# Side-chain swaps in a nanobody directed at a YbaK-family protein

The target is a YbaK/prolyl-tRNA synthetase protein from Eubacteriales, and the sequence used may cover just one domain. Its site is a largely helical surface where hydrophobic side chains lie beside charged ones. The binder is a 113-residue nanobody, numbered sequentially along its chain rather than by an antibody scheme. All structures and binding outcomes here are computed predictions, with no affinity measurements behind them.

Target sequence: MFFDGAGCKNLFLRNRKGDIHYLVVVEESKTVDLKKLSKDIGSTPLSFGSEERLYNNLGLMRGSVTPMGLINNTDKKVKLIIDSDLAKSQKIAVHPNVNTATIVLSLKDLEKFVHWCGNEFSYIKI

Starting nanobody: DVQLQASGGGSVQAGGSLRLSCVASQNFSADTPMGWYRQVPGSQRERVALIISNGTVPAGSVEGRFTISRDNAKNSIYLQMNNLKPEDSAVYYCRADQGGIYWGQGTQVTVSS

A model of the two together, with the target as the first chain:
């Protein structure tokens, strides 16, 4: 089945202290400048979260990062950041077998999912 | 007021299956988030699975053994639970998010070894 939406990649990041984690959704081919992003969101310098942090916060393994992992984030402290350029596409593709789910979501559906989970999210031009 | 009626619980031996149902008192749109939680006494409700539009998201804790589905014509969602384990014993609650959060009354699932 074809995905009828923008191809996306998902970056699992943390602030310097490691007490705040971010999940950043961008178009697959886009290069993300972590220094610019950290300034834009008001964070200390950002770095990638470890495999252990990914698993502990989202129940996910490396190579399988997806916003659907927020269902596993019981403390709700992972913040979702969606590149505002994705709003033009109206849909995003989700990789198969992540949390045993395969779906193509509209951004509206993704927002409803995140509200269900209770996590904070925002749109940022990346 | 929207009411959700959960049913299908019961007692089953480990390795068995159950199918839970949740019927809404009025039509939800297909994009209304609906799902299942479970709770053992003394614990917080745990997320089990969510459905929104045609997308399903099971929680990692159920290890791929449960499948959520929706029948919009019957205003219902279902949870097919396979290969049940004693740790799956809980009261299962359905939830819908449309103009507010609505909970079903729960249905008891008891899995014996």
């Amino acid at each position: 089945m074809f995905f009828d939406g923008a191809g996306c990649k998902n970056l699992f990041l943390r602030n310097r202290k490691g007490d705040i984690h971010y999940l950043v959704v961008v178009e697959e081919s886009k290069t993300v400048d972590l220094k610019k992003l950290s300034k834009d969101i008001g964070s200390t310098p950002l770095s990638f979260g470890s495999e252990e942090r990914l698993y502990n916060n989202l129940g996910l393994m490396r190579g399988s990062v997806t916003p659907m992992g927020l269902i596993n984030n019981t403390d709700k402290k992972v913040k979702l950041i969606i590149d505002s350029d994705l709003a033009k596409s109206q849909k995003i593709a989700v990789h198969p077998n992540v949390n045993t789910a395969t779906i193509v979501l509209s951004l509206k559906d993704l927002e409803k999912f995140v509200h269900w989970c209770g996590n904070e999210f925002s749109y940022i031009k990346i | 007021d929207v009411q959700l009626q959960a049913s299908g619980g019961g007692s089953v031996q480990a390795g068995g299956s159950l199918r839970l149902s949740c019927v809404a008192s009025q039509n939800f749109s297909a994009d209304t988030p609906m799902g299942w939680y479970r709770q053992v006494p003394g614990s917080q409700r745990e997320r089990v699975a969510l459905i929104i539009s045609n997308g399903t998201v099971p929680a990692g804790s159920v290890e791929g053994r449960f499948t959520i589905s929706r029948d919009n014509a019957k205003n219902s969602i279902y949870l097919q639970m396979n290969n049940l384990k004693p740790e799956d014993s809980a009261v299962y609650y359905c939830r819908a998010d449309q103009g507010g959060i609505y909970w079903g009354q729960g249905t008891q699932v008891t899995v014996s070894s």

In the starting model, the binder's Pro33, Tyr37, Leu50 and Arg95 gather around target Trp116. Binder Asp31 forms a salt bridge with Lys112, while the CDR2 loop meets target Met68, Ile71, Asp109, Lys112 and Phe113. Framework residues Arg47 and Gly60 add hydrogen bonds around target Ile71, Asn72 and Cys117.

Each candidate is made from the best design so far and compared with it. Swaps always refer to binder residues.

## G55A + V57F

Both positions lie in CDR2. Gly55 has no steady target contact, while Val57 rests against target Met68, Ile71 and Phe113. The pair is predicted to be neutral, and the starting design stays. Phe57 keeps Met68 and Phe113 but exchanges Ile71 for Leu105, which Ala55 also grazes, and binder Ile52 gains contact with Phe113. The hydrophobic packing seems to be redistributed with little net benefit.

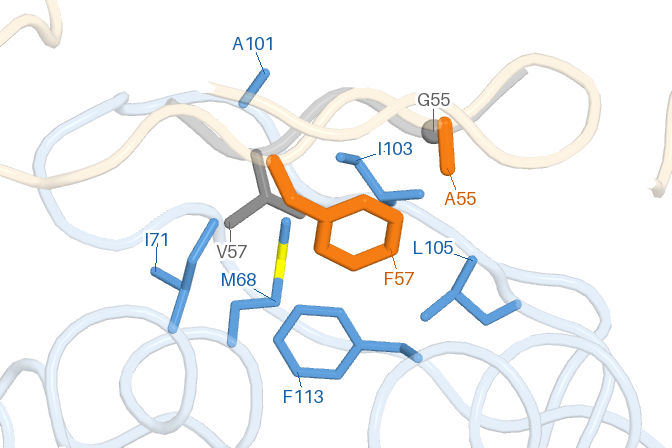
G55A + V57F near target Met68, Ile71, Leu105 and Phe113, with old side chains in gray, new ones in orange and target residues in blue. The close-ups each come from a single predicted structure, whose polar contacts are dashed; only those that persist from model to model count as bonds in the text.

## R95H + D97S

In CDR3, Arg95 lies against target Trp116 and Asp97 touches it lightly. Computed binding goes down. The nanobody adopts a different pose, with His95 brushing target Ser122 and Tyr123, and Ser97 bonding to the Tyr123 backbone and contacting Ile124. These contacts apparently do not make up for the original arrangement.

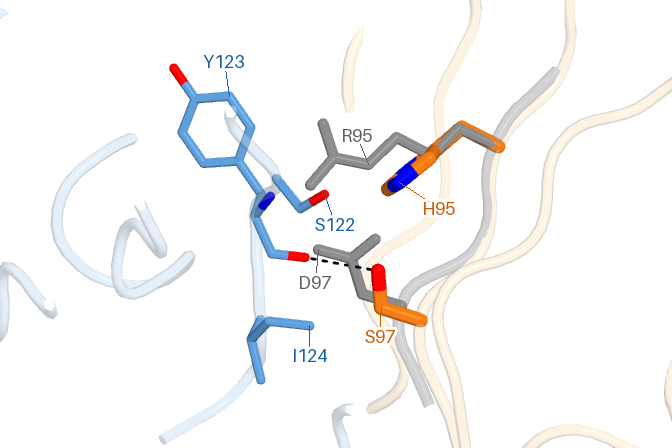
R95H + D97S with target Ser122, Tyr123 and Ile124, the old binder overlaid on the new pose.

## V57L

This swap adds one carbon to the valine that contacts target Met68, Ile71 and Phe113. Predicted affinity falls, and the model finds no reliable pose. Bulk alone is a poor explanation, since the larger phenylalanine was tolerated alongside G55A. Side-chain shape may matter, but the contacts do not settle it.

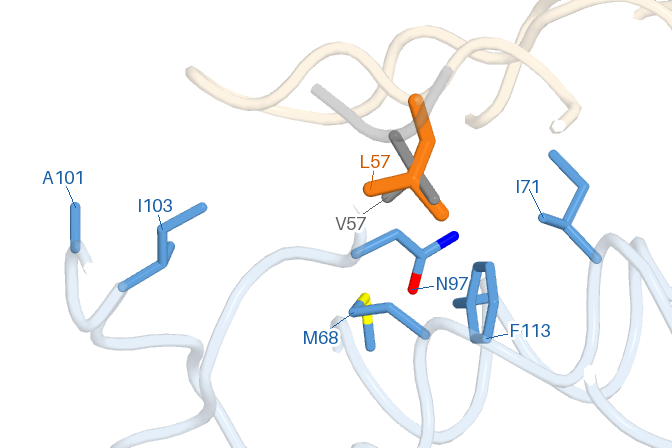
V57L beside target Met68, Ile71 and Phe113.

## S53D + R95Q

Ser53 in CDR2 hydrogen-bonds to target Asp109, and Arg95 contacts Trp116. The combination is predicted to be strongly deleterious, leaving the placement of the nanobody uncertain. Aspartate would put a negative charge next to Asp109 in place of a hydroxyl donor. That is a plausible cause, although its effect cannot be separated from that of R95Q.

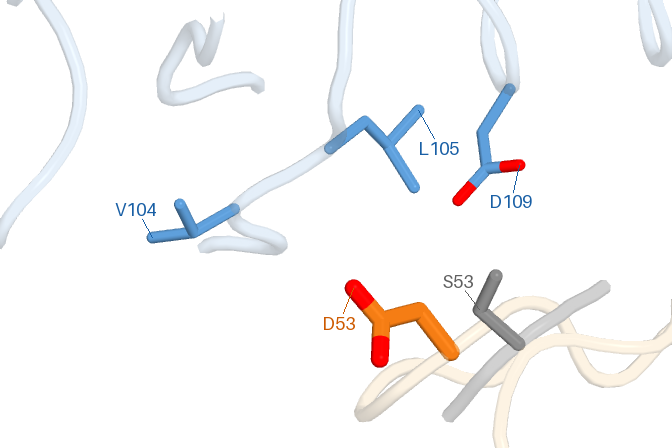
S53D near target Val104, Leu105 and Asp109.

## L50T + V57A

Two hydrophobic CDR2 residues become smaller: Leu50, which sits on target Phe113 and Trp116, and Val57, which meets Met68, Ile71 and Phe113. Computed binding goes down sharply, and no dependable complex emerges. Together the swaps probably remove too much nonpolar surface from around Phe113.

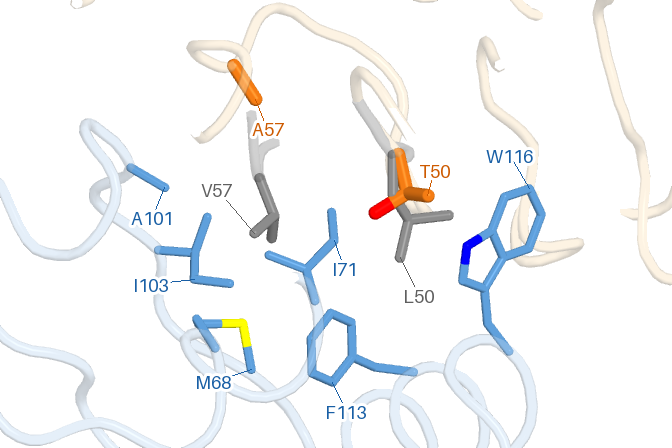
L50T + V57A, overlaid on the earlier design's pose, with target Met68, Ile71, Phe113 and Trp116.

## I52R + P58Y

Ile52 lies along target Asp109 and Lys112, and Pro58, also in CDR2, only grazes Ile71. This candidate is predicted to impair binding severely and has no trustworthy pose. Arginine could in principle pair with Asp109, but it would also bring positive charge close to Lys112. This comparison alone cannot show which swap is responsible.

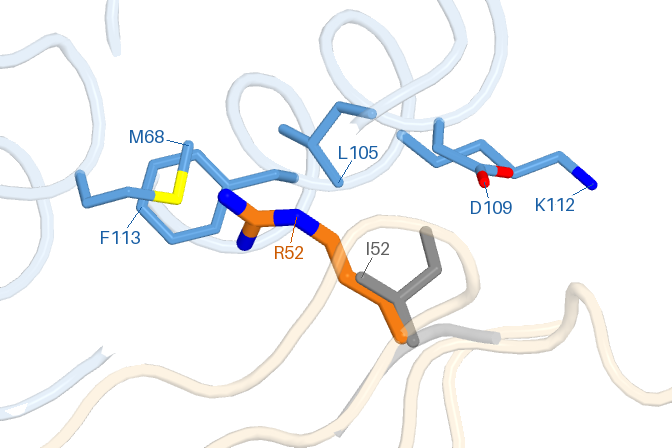
I52R, overlaid on the earlier design's pose, near target Asp109, Lys112 and Phe113.

## V57M + P58D

A flexible methionine replaces Val57 at target Met68, Ile71 and Phe113, and aspartate replaces Pro58 at the edge of Ile71. Predicted affinity falls steeply, with the docking left unresolved. A new charge beside a hydrophobic patch may be costly, as may a poorer fit at position 57.

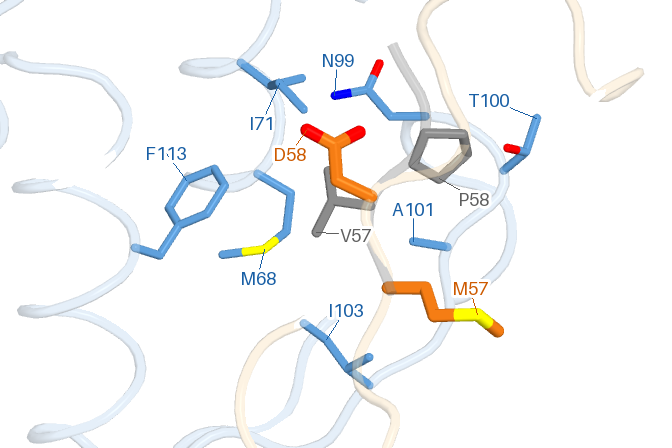
V57M + P58D, overlaid on the earlier design's pose, with target Met68, Ile71 and Phe113.

## S53P

Proline replaces the serine that hydrogen-bonds to target Asp109. On its own, this swap is predicted to be highly deleterious, and the model cannot place the binder with confidence. Proline has neither a hydroxyl nor a backbone NH to donate, and it restricts the backbone, so it may both remove the bond and distort CDR2.

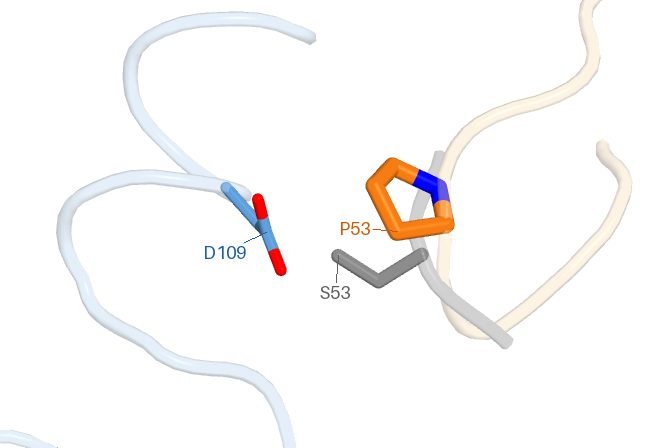
S53P next to target Asp109.

## G35A + G55A

Each of two glycines gains a methyl group. Gly35 in CDR1 lightly touches target Trp116, whereas Gly55 has no lasting contact. Computed binding drops substantially, and no convincing pose remains. Because G55A was tolerated alongside V57F, suspicion falls on G35A, whose methyl could crowd Trp116 or the binder residues around it.

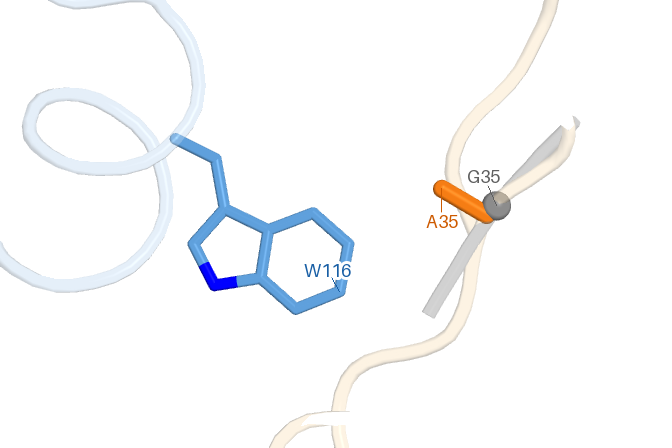
G35A next to target Trp116.

## S53T + R95K

These conservative swaps keep a hydroxyl at the position bonded to target Asp109 and a positive charge at the one facing Trp116. They are predicted to impair binding, and the pose becomes uncertain. Preserving chemical class is apparently not enough, and geometry may matter at either position.

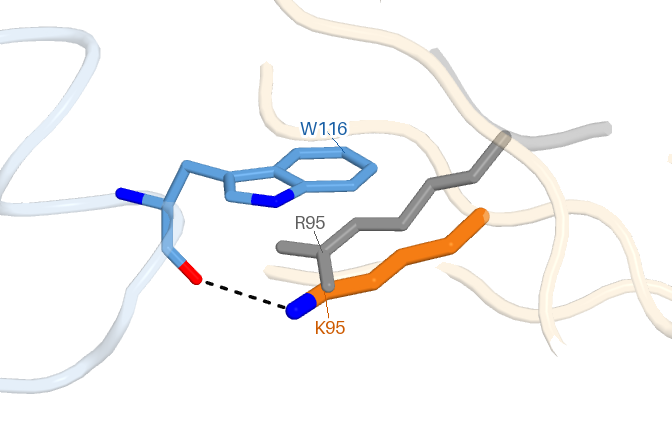
R95K next to target Trp116.

## M34N + A59L

Met34 in CDR1 makes marginal contact with target Trp116, as does Ala59 in CDR2 with Ile71 and Asn72. Predicted affinity falls by a wide margin, without a reliable pose. Such light contacts explain little. Asparagine might disturb the nanobody's own packing, or leucine might not fit against the target.

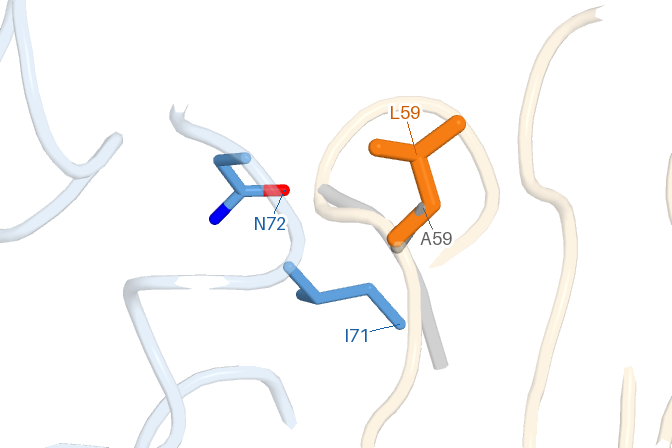
A59L, overlaid on the earlier design's pose, beside target Ile71 and Asn72.

## G55I

A branched hydrophobic side chain replaces Gly55, which makes no steady contact from its place in CDR2. Computed binding goes up, and this candidate becomes the best design so far. Ile55 reaches target Ile103 and Leu105, both in strands, and binder Ile52 gains contact with Phe113. Isoleucine probably covers nonpolar surface that glycine left open and alanine could hardly reach.

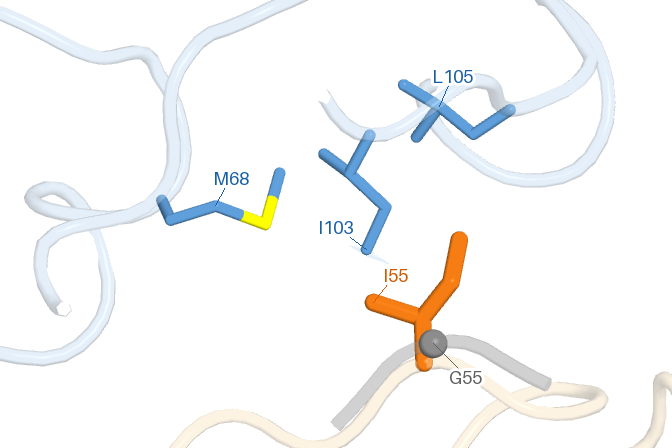
G55I with target Met68, Ile103 and Leu105.

## I52L + R95N

With Ile55 in place, Ile52 contacts target Asp109, Lys112 and Phe113, and Arg95 still lies on Trp116. The pair is predicted to improve binding, so both swaps are carried forward.

Leu52 keeps the same three partners, while Asn95 both contacts Trp116 and hydrogen-bonds to it. Further bonds form from binder Tyr37 to the Trp116 backbone, Arg47 to the Asn73 backbone, and Asp97 to His115. A short amide may suit this spot better than the histidine, glutamine or lysine tried earlier. However, each came with a different second swap, and neither change here is isolated.

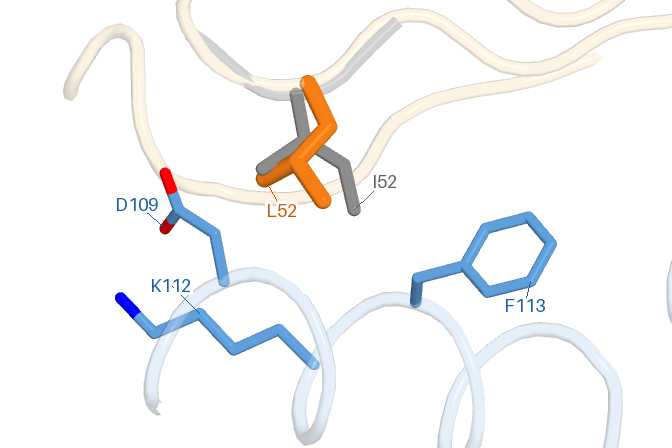
I52L against target Asp109, Lys112 and Phe113.

## P58Y + G100N

In the current design Pro58 rests on target Val98, and Gly100 in CDR3 has no steady partner. Predicted affinity rises, making this the best design so far.

Tyr58 only skims target Ile71 and Asn97, and Asn100 makes no persistent contact. Binder Glu63 now meets Val98, while Arg47 loses its bond to the Ile71 backbone. These shifts do not clearly explain the gain. They do show that tyrosine can be accommodated at 58, which points to I52R or the different background as the cause of the earlier loss.

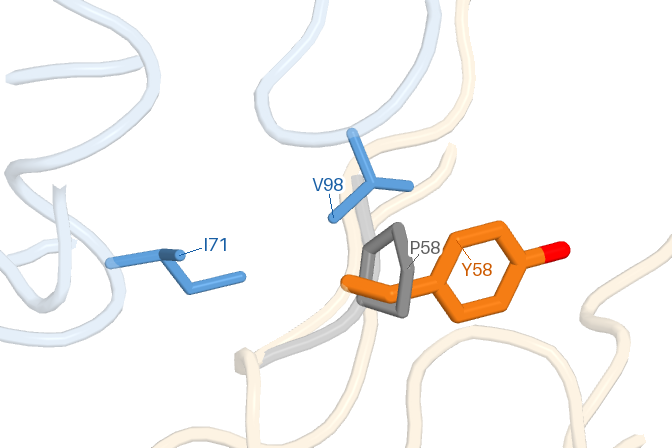
P58Y near target Ile71 and Val98.

## D97G

Binder Asp97 now hydrogen-bonds to target His115 and the Trp116 backbone, and it also lies against Trp116. Removing its side chain is predicted to be deleterious, so the aspartate stays. Gly97 retains only a faint contact with Trp116. The lost bonds and packing are the likely cause, perhaps along with a more flexible CDR3.

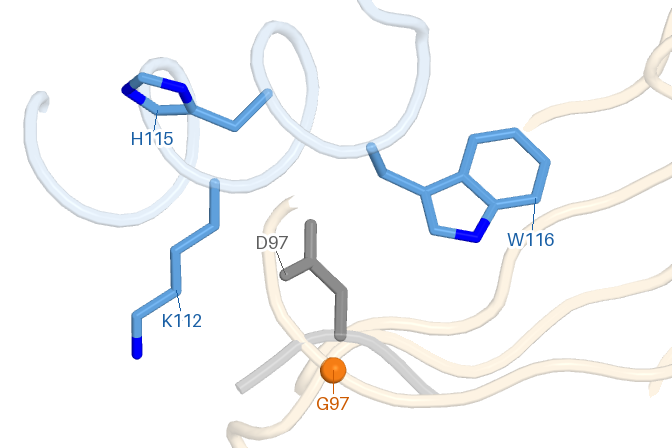
D97G near target Lys112, His115 and Trp116.

## L52Y

Tyrosine replaces the leucine that spans target Asp109, Lys112 and Phe113. Computed binding is essentially unchanged, and leucine is kept. Tyr52 bonds to the Asp109 backbone and still contacts Asp109 and Lys112, but no longer Phe113. Binder Ile55 gains contact with Asp109, while Ser53 loses its bond to it. Gains and losses seem to cancel, suggesting that the Ser53 bond can be compensated for.

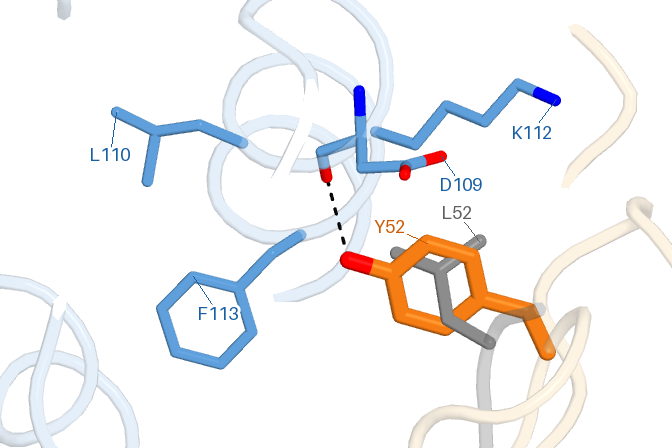
L52Y with target Asp109, Lys112 and Phe113.

## D31Y + A59Y

Asp31 in CDR1 holds target Lys112 through a salt bridge and a backbone hydrogen bond, while Ala59 just reaches Ile71 and Asn72. The two tyrosines are predicted to impair binding greatly, and the model settles on no clear pose. D31Y removes the charge pairing, and A59Y may add bulk where there is little room, as A59L may have done. Either could account for the loss.

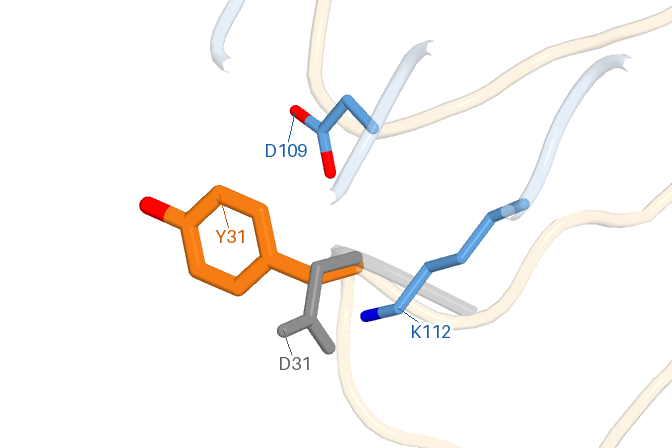
D31Y, overlaid on the earlier design's pose, near target Asp109 and Lys112.

## P33L

Pro33 in CDR1 nestles against target Lys112 and Trp116. With leucine there, predicted affinity falls, and the swap is not kept. Leu33 retains both partners and binder Ile101 gains contact with His115, but Leu52 loses Phe113 and Ser53 loses its bond to Asp109. The larger residue may nudge CDR2 away from the helix.

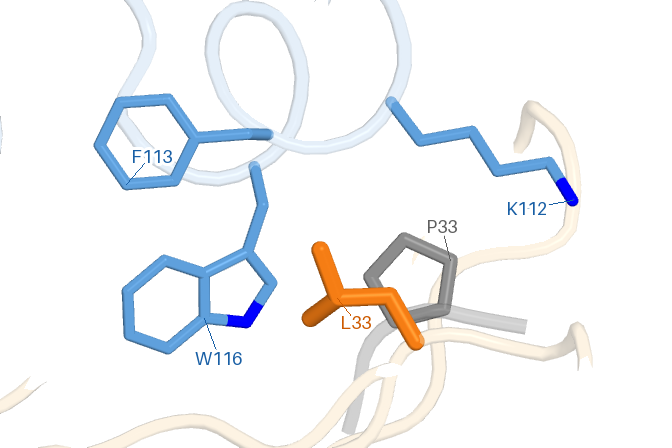
P33L with target Lys112, Phe113 and Trp116.

## The best design overall

The best design carries I52L + G55I + P58Y + R95N + G100N. Its predicted binding is far better than that of the starting nanobody, and its interface is modelled with confidence.

Final sequence: DVQLQASGGGSVQAGGSLRLSCVASQNFSADTPMGWYRQVPGSQRERVALILSNITVYAGSVEGRFTISRDNAKNSIYLQMNNLKPEDSAVYYCNADQGNIYWGQGTQVTVSS

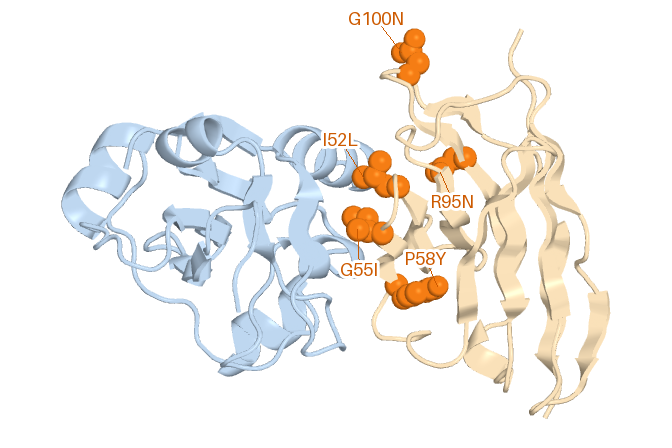
The whole final complex, with the target in pale blue, the binder in pale orange and the side chains that differ from the start as orange spheres.

## What the target wants from a binder

The predictions favor close packing around target Trp116, edged with hydrogen bonds. Binder Pro33, Tyr37 and Leu50 supply the packing, while Asn95 and Asp97 bond to Trp116 and, in the case of Asp97, to His115. Framework Arg47 and Gly60 add bonds to target Asn72, Asn73, Cys117 and Asn119.

The neighboring patch of target Met68, Ile71, Ile103, Leu105 and Phe113 favors hydrophobic CDR2 residues: leucine at 50 and 52, valine at 57, and isoleucine at 55, the only gain traced to a single swap. Tyrosine at 52 does about as well as leucine. At the charged edge, the models favor binder Asp31 opposite Lys112 and Ser53 opposite Asp109. Tyr58 and Asn100 help as a pair, for unclear reasons.

Single swaps argue against leucine at 33 or 57, proline at 53 and glycine at 97. Paired swaps suggest, less firmly, avoiding added bulk at 35 or 59, smaller side chains at 50 and 57, arginine at 52, aspartate at 53 and loss of the acid at 31.